How can a binder cover a largely hydrophobic helical surface while still satisfying the charged groups within it? This site on a PIN domain-containing protein posed that problem, with a glutamate and an arginine set among leucines and aromatic rings.

Target sequence: MVAKGEAKVYLDGNVLLAASTLEDKLHDETVEFLDLVKKADWELVIGTPILLELEQLLYLGDMGWFRLRHALSALPKYEIKIIEDDHKKVLELANEYLNERVLSEKYFTNLLVIASATLGDVDYLVSWDSRRMANKSVVTAVNRVNLNKKLREIEIVTPKRLSQIIKEEVL

Starting nanobody (VHH): EVQLVESGGGLVQAGGSLGLSCSASGLSFSIFSMGWYRQAPGKQREFVARIALYGITIYADTVKGRFTISRDNAKNTVYLQMNSLKPEDTAVYYCSSLLLQGKEYWGQGTLVTVSS

Folding the sequences together gives this model.
């Protein structure tokens, strides 16, 4: 269900990085998406897993440093808030997803993001990763675990899909 | 106004040790990372070490194993313990702080001189 002025949107790291990197092929579409979310008066958030992901850029030298600074500058630019995470609960839920084989251990960072968004009670988790995140099979498996743990179901969609929803049902 | 104040610089003999500190004040955003750079006379400023919010540390190859960076989040303070100092470590050491809004601030620098 889409509610005007009431939706909370959690951004995966790839969305934040695309918005802050002019050379990214998804840059223009991502900026347009973020502008639509703001026009709808919806809330943009990220959690601790995204900050940890940004820290990894420090290992990439000067280029990583420039990408990091631009990504952090996007937070005030788009009024993106940082969720206060319960780190233990996020890790526990991510391990539940892993134990249920939602994704393999190679993609544990993706499970941390999904757990953070789920526990943050967001309406949408938005990611450009249609293989590991915005994927019907992944979403179904995630929500099976969430329901068993008496947690809210989560929607995981691409910026393109959520832009369509906003244009058709909100604006 | 964000201000970074360095301390601990001075003259030390080769093989000796010296500790630097840098305190941040006037913050309107939390600190994402703090670090140290240095500039020797006639040379470009170079990276020395950096520590991020959740504890990731990065060191320049030239100081790895000899220098240790740490931070005290409650005091918004970063430390650089420098051991086994060499004359080529002589430089002005600058503290930097990157805040969560993406803006970087710099201290005025503190001189470290390592004599033979």
């Amino acid at each position: 269900m889409v509610a005007k002025g009431e939706a909370k949107v959690y951004l995966d790291g790839n969305v934040l990085l695309a918005a802050s990197t002019l050379e990214d092929k998804l840059h223009d579409e991502t900026v347009e998406f973020l502008d639509l979310v703001k026009k709808a008066d919806w809330e943009l958030v990220i959690g601790t897993p995204i900050l940890l992901e940004l820290e990894q850029l420090l290992y990439l030298g000067d280029m990583g440093w420039f990408r990091l600074r631009h990504a952090l500058s996007a937070l005030p630019k788009y009024e993106i808030k940082i969720i206060e995470d319960d780190h233990k609960k996020v890790l526990e839920l991510a391990n539940e997803y892993l134990n249920e084989r939602v994704l393999s251990e190679k993609y544990f960072t993706n499970l941390l993001v999904i757990a953070s968004a789920t526990l943050g009670d967001v309406d949408y988790l938005v990611s450009w990763d249609s293989r590991r995140m915005a994927n019907k099979s992944v979403v179904t498996a995630v929500n099976r675990v969430n329901l068993n743990k008496k947690l809210r179901e989560i929607e995981i969609v691409t910026p393109k899909r959520l832009s369509q929803i906003i244009k058709e049902e909100v604006l | 106004e964000v201000q970074l104040v360095e301390s601990g610089g001075g003259l030390v003999q080769a093989g000796g040790s010296l500790g630097l500190s840098c305190s941040a004040s006037g913050l309107s955003f939390s600190i994402f990372s703090m670090g140290w750079y240095r500039q020797a006379p006639g040379k470009q400023r170079e990276f020395v070490a950096r520590i991020a919010l959740y504890g990731i540390t990065i060191y320049a190859d030239t100081v790895k194993g000899r220098f240790t960076i740490s931070r005290d989040n409650a005091k918004n303070t970063v430390y650089l313990q420098m051991n086994s100092l060499k004359p080529e470590d002589t430089a002005v050491y600058y503290c930097s702080s990157l805040l969560l809004q993406g803006k970087e601030y710099w201290g005025q620098g503190t001189l470290v001189t390592v004599s033979s």

All structures here were predicted, and every outcome was calculated from those models rather than measured. Residues are numbered sequentially along each chain, not by an antibody scheme. Each trial made one substitution in the reference, the best binder so far, and was compared with it.

## Trial 1: Leu53

The first substitution was leucine 53 to proline, in CDR2, where the leucine's backbone hydrogen-bonded to the target's Glu55. The variant underperformed in silico and had no reliable binding pose. Proline lacks an amide hydrogen and restricts the backbone, so it may have removed that bond or distorted the loop.

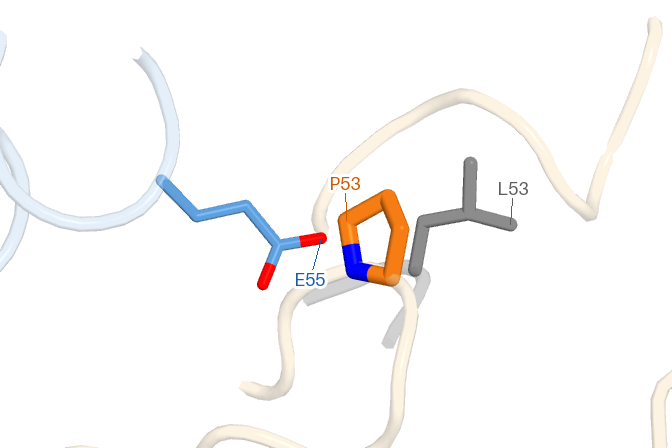
Leucine 53 (gray, the old side chain) to proline (orange, the new), overlaid on the reference pose beside target Glu55 (blue). Only one of the repeated predictions is pictured each time, with dashes for its possible hydrogen bonds; the text goes by what most predictions agree on, which may be fewer bonds.

## Trial 2: Ser33

Serine 33 to methionine enlarged a CDR1 residue that only grazed the target's Trp65. The calculation disfavored it. Methionine did pack against target Leu58 and Trp65, so the contacts alone did not explain the result.

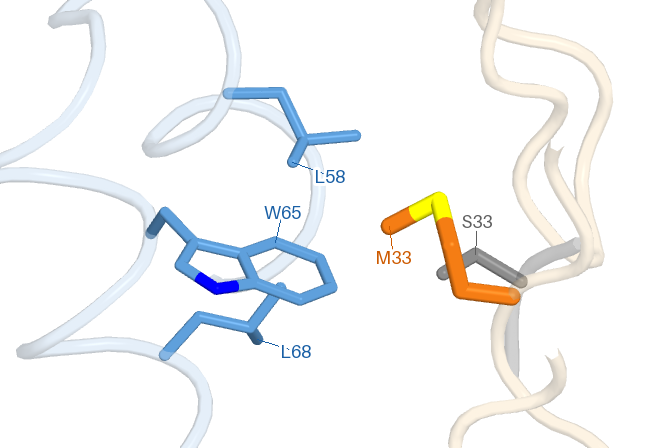
Serine 33 to methionine, with target Leu58, Trp65 and Leu68.

## Trial 3: Gly102

In CDR3, glycine 102 to valine added a branched side chain where the binder brushed the target's Arg69, Leu72 and Ser73. This was strongly disfavored by the calculation, and the binder could not be placed with confidence. The loop may have needed glycine's small size or its backbone freedom.

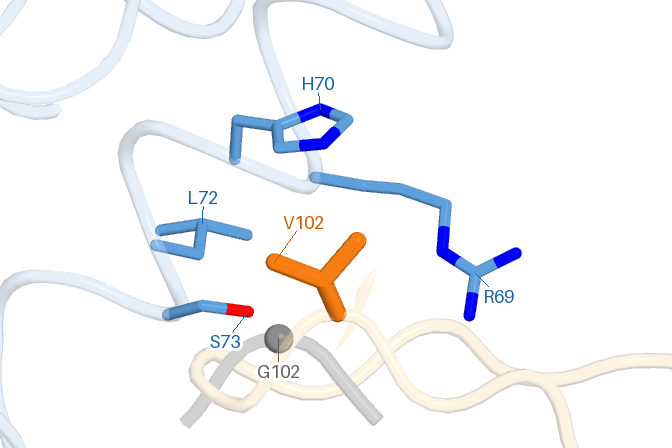
Glycine 102 to valine, overlaid on the reference pose, with target Arg69, His70, Leu72 and Ser73.

## Trial 4: Gly102

Glycine 102 to serine put a smaller, polar group beside the same three target residues. It underperformed badly in silico, again without a dependable pose. Valine's bulk was therefore unlikely to be the whole explanation.

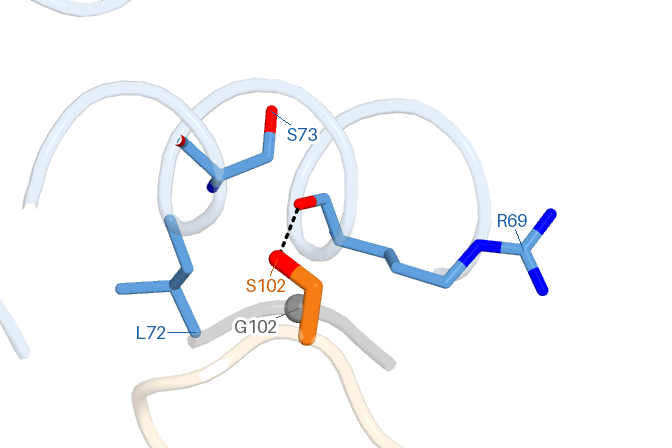
Glycine 102 to serine, with target Arg69, Leu72 and Ser73.

## Trial 5: Leu100

Leucine 100 to valine shortened a CDR3 residue in marginal contact with the target's Leu51, Leu72, Leu75 and Ile82. The calculation strongly disfavored the variant, and its pose was uncertain. Such light contacts hardly accounted for so large an effect, although leucine's reach or its influence on loop shape may have mattered.

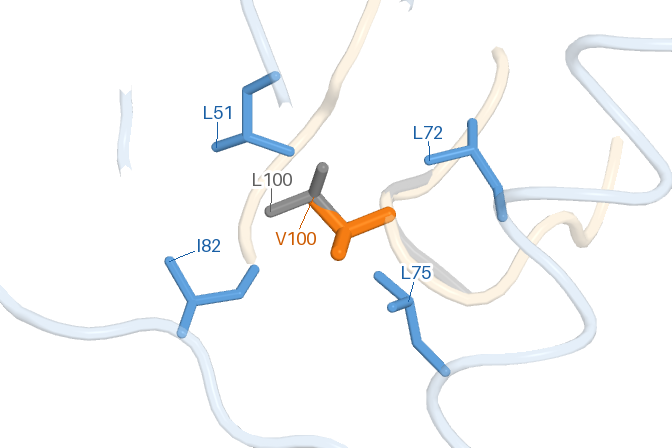
Leucine 100 to valine, overlaid on the reference pose, with target Leu51, Leu72, Leu75 and Ile82.

## Trial 6: Leu98

Leucine 98 to serine replaced a CDR3 side chain nestled against the target's Trp65, Leu68, Arg69 and Leu72. In silico it underperformed by a wide margin, and no convincing pose emerged. A small polar residue probably could not cover this mostly nonpolar patch.

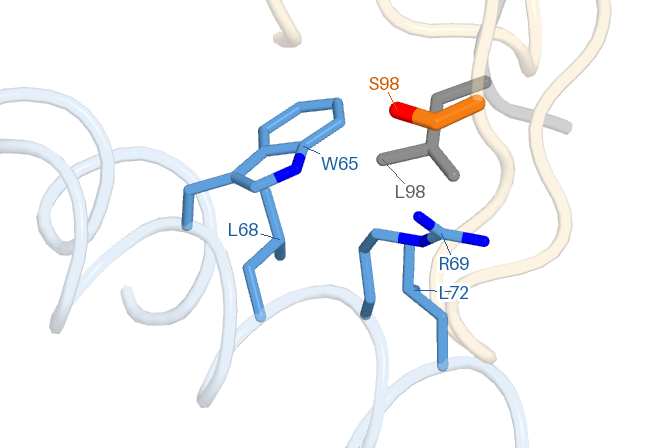
Leucine 98 to serine, overlaid on the reference pose, with target Trp65, Leu68, Arg69 and Leu72.

## Trial 7: Ile56

Isoleucine 56 to threonine altered a CDR2 residue resting on the target's Glu55 and Tyr59. The variant outperformed the starting design in silico and became the reference. Threonine kept both contacts and added a hydrogen bond to Glu55. It branches at the same carbon as isoleucine, so it likely preserved the fit while offering the carboxylate a hydroxyl partner.

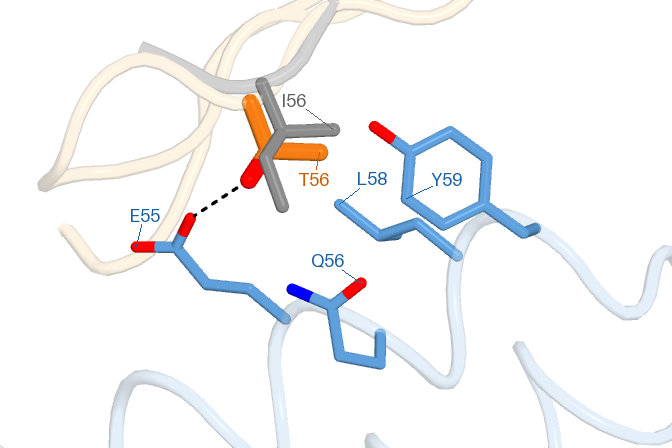
Isoleucine 56 to threonine, with target Glu55, Gln56, Leu58 and Tyr59.

## Trial 8: Gln101

Glutamine 101 to asparagine shortened a CDR3 residue that lay against the target's Pro76 and made a backbone hydrogen bond to its Ser73. The calculation favored this substitution, which joined Thr56 in the reference. Asparagine retained both contacts. In CDR2, binder Gly55 gained a backbone hydrogen bond to target Glu55, and binder Thr56 reached target Leu58. The benefit may thus have come from a small shift in how the whole binder sat.

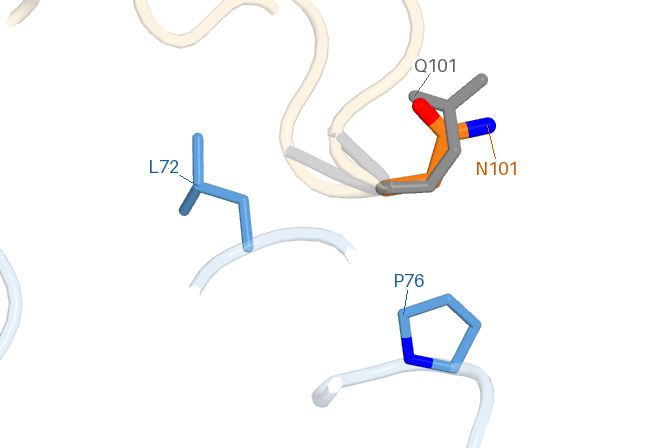
Glutamine 101 to asparagine, with target Leu72 and Pro76.

## Trial 9: Arg50

Arginine 50 to phenylalanine changed a CDR2 residue lying against the target's Trp65. It was heavily disfavored by the calculation. The ring still met Trp65, but both CDR2 contacts gained in the previous trial disappeared. Arginine can bend and present its positive charge to an aromatic face, and a rigid, neutral replacement may have seated the loop less well.

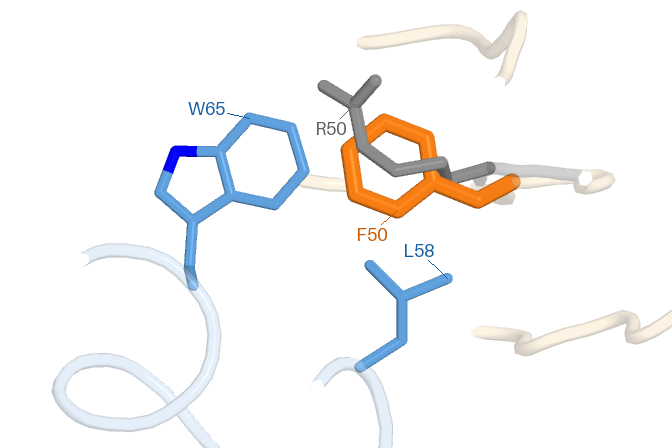
Arginine 50 to phenylalanine, with target Leu58 and Trp65.

## Trial 10: Phe32

In CDR1, phenylalanine 32 to aspartate replaced a ring that contacted the target's Glu55, Leu68 and Leu72. The variant greatly underperformed in silico. Aspartate kept only the Leu72 contact, though binder Glu104 now touched target Trp65. Lost hydrophobic coverage and a negative charge near the target's Glu55 were both plausible causes.

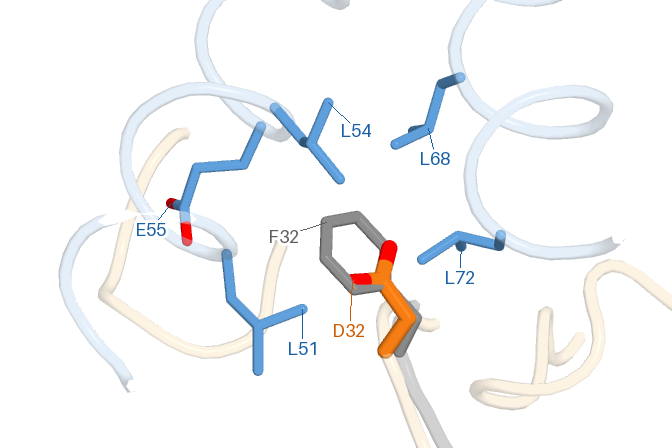
Phenylalanine 32 to aspartate, with target Leu51, Leu54, Glu55, Leu68 and Leu72.

## Trial 11: Gly102

Glycine 102 to methionine introduced a long, flexible side chain where CDR3 skimmed the target's Arg69, Leu72 and Ser73. The calculation disfavored it sharply and gave no trustworthy pose. Side-chain flexibility apparently could not make up for losing glycine.

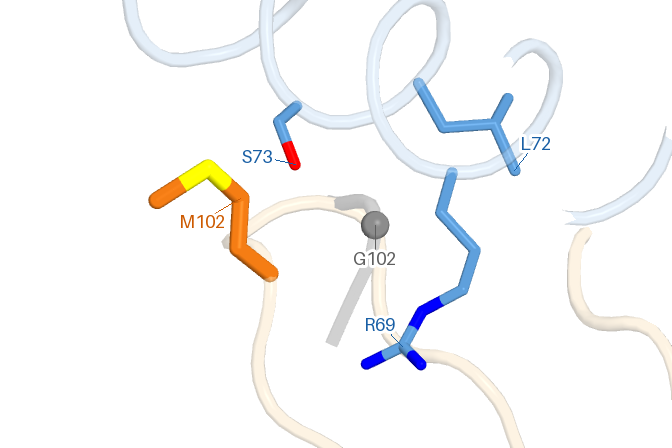
Glycine 102 to methionine, overlaid on the reference pose, with target Arg69, Leu72 and Ser73.

## Trial 12: Glu104

Glutamate 104 to tryptophan exchanged the CDR3 residue that formed a salt bridge with the target's Arg69. This design underperformed severely in silico. Tryptophan leaned on target Trp65, but the charge pair was gone. Binder Gly55 and Thr56 also lost their backbone hydrogen bonds to target Glu55, and binder Leu100 lost its packing against target Ile82. The salt bridge may have helped to position the wider interface.

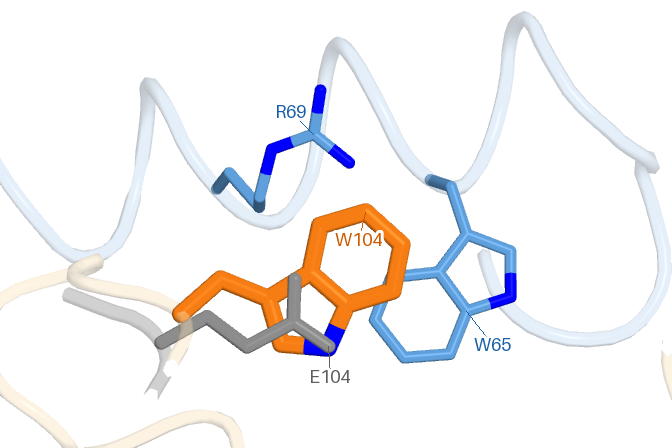
Glutamate 104 to tryptophan, with target Trp65 and Arg69.

## Trial 13: Tyr54

Tyrosine 54 to leucine changed a CDR2 residue that covered the target's Thr48, Leu51, Leu52 and Glu55, with a backbone hydrogen bond to that glutamate. The calculation disfavored it. Leucine kept all these contacts, but binder Gly55 lost its bond to target Glu55, and binder Thr56 no longer packed against target Leu58. A flat ring perhaps supported the loop better than a branched chain.

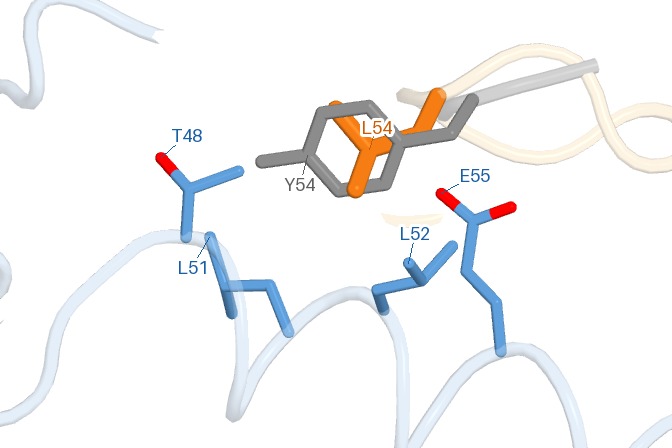
Tyrosine 54 to leucine, with target Thr48, Leu51, Leu52 and Glu55.

## Trial 14: Leu98

Leucine 98 to glycine removed the CDR3 side chain that met the target's Trp65, Leu68, Arg69 and Leu72. The result was strongly disfavored by the calculation. Glycine made only a glancing contact with Trp65, and new contacts to that tryptophan from binder Ser33 and Glu104 did not compensate. As with serine, the likely cost was the loss of leucine's hydrophobic bulk.

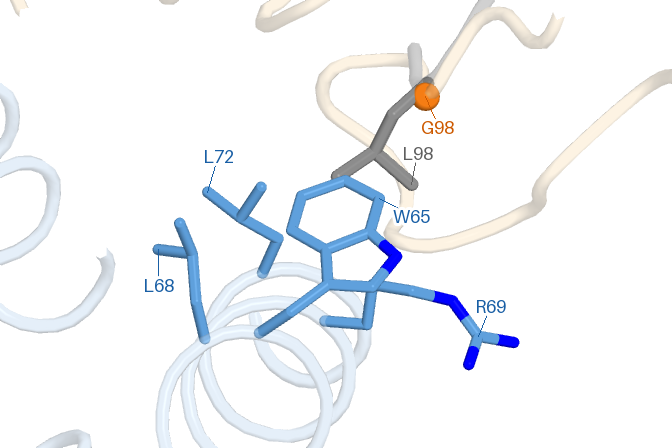
Leucine 98 to glycine, with target Trp65, Leu68, Arg69 and Leu72.

## Trial 15: Tyr54

Tyrosine 54 to phenylalanine took the hydroxyl off the CDR2 ring lying on the target's Thr48, Leu51, Leu52 and Glu55. It outperformed the reference in silico and was carried forward with Thr56 and Asn101. The packing partners and the backbone hydrogen bond to Glu55 were unchanged, so contacts did not explain the gain. Together with the leucine result, it suggested that this patch suited an aromatic ring, while the hydroxyl may have been costly to shield from water.

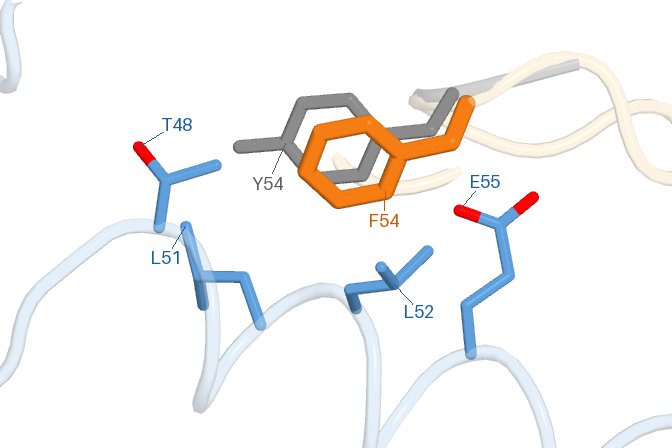
Tyrosine 54 to phenylalanine, with target Thr48, Leu51, Leu52 and Glu55.

## Trial 16: Phe32

Phenylalanine 32 to tyrosine added a hydroxyl to the CDR1 ring touching the target's Glu55, Leu68 and Leu72. The calculation was essentially indifferent, and the reference kept phenylalanine. Tyrosine held those contacts, reached target Leu51, and hydrogen-bonded to the target backbone at Leu51 and Glu55. Elsewhere, binder Leu53 replaced Gly55 as a backbone partner of target Glu55, binder Ser33 gained packing against target Trp65, and binder Arg50 lost it against target Leu58. These gains and losses may have cancelled.

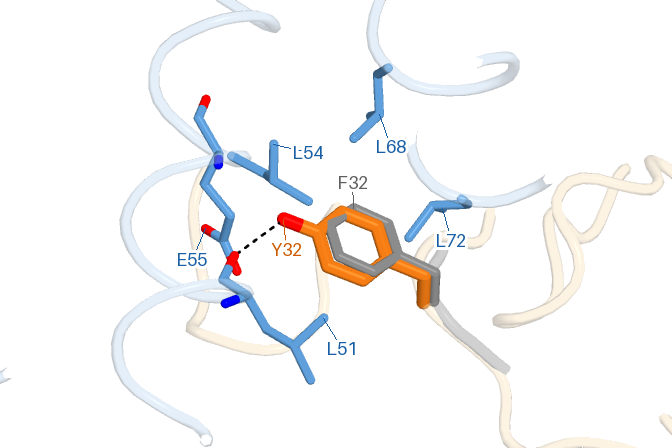
Phenylalanine 32 to tyrosine, with target Leu51, Leu54, Glu55, Leu68 and Leu72.

## Trial 17: Gly102

Glycine 102 to serine was repeated in the updated reference, where glycine still lightly touched the target's Arg69, Leu72 and Ser73. It again underperformed by a wide margin in silico. This time the model placed serine against Leu72 and Ser73, contacts that did not explain the penalty. With valine and methionine also disfavored, a backbone shape suited to glycine remained a reasonable inference.

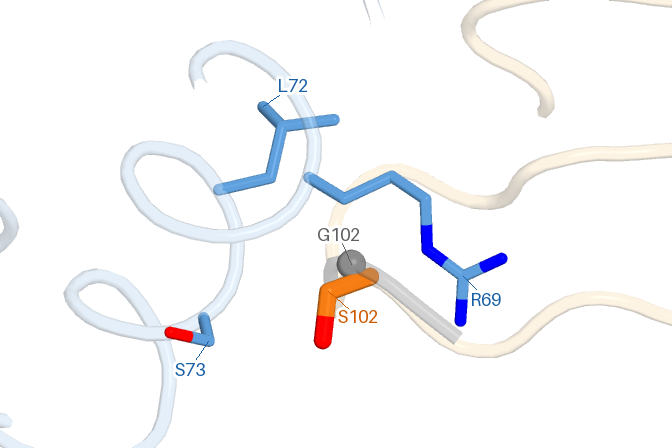
Glycine 102 to serine, with target Arg69, Leu72 and Ser73.

## What the predictions favored

The best design came from trial 15 and combined isoleucine 56 to threonine, glutamine 101 to asparagine and tyrosine 54 to phenylalanine. It far outperformed the starting nanobody in silico, and its interface was predicted with confidence.

Final sequence: EVQLVESGGGLVQAGGSLGLSCSASGLSFSIFSMGWYRQAPGKQREFVARIALFGTTIYADTVKGRFTISRDNAKNTVYLQMNSLKPEDTAVYYCSSLLLNGKEYWGQGTLVTVSS

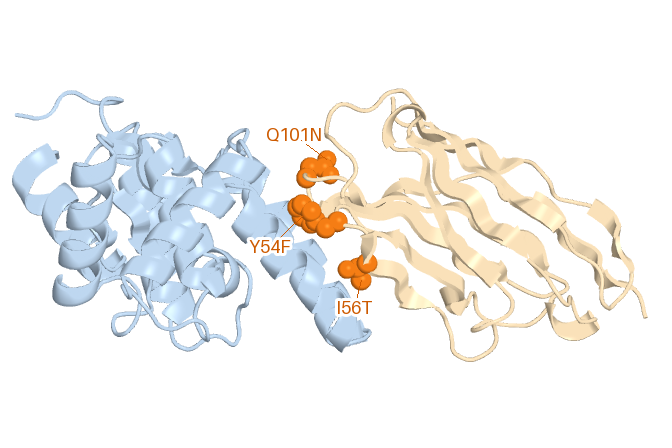
The final complex, with the target in pale blue, the binder in pale orange and the substituted side chains as orange spheres.

Against the target's hydrophobic helices, the predictions favored an aromatic ring at binder position 32, phenylalanine at 54, and leucines at 98 and 100. They also favored partners for both target charges: hydrogen bonds to Glu55 from the binder's Thr56 side chain and its backbone at 54 to 56, and a salt bridge to Arg69 from the binder's Glu104. Binder Arg50 was preferred beside target Trp65, and binder Asn101 beside target Pro76.

The calculations argued against smaller residues at binder positions 98 and 100, aspartate at 32, methionine at 33, proline at 53, leucine at 54, and aromatic rings in place of the charges at 50 and 104. At position 102 they favored glycine over every replacement tried, although it made almost no contact with the target.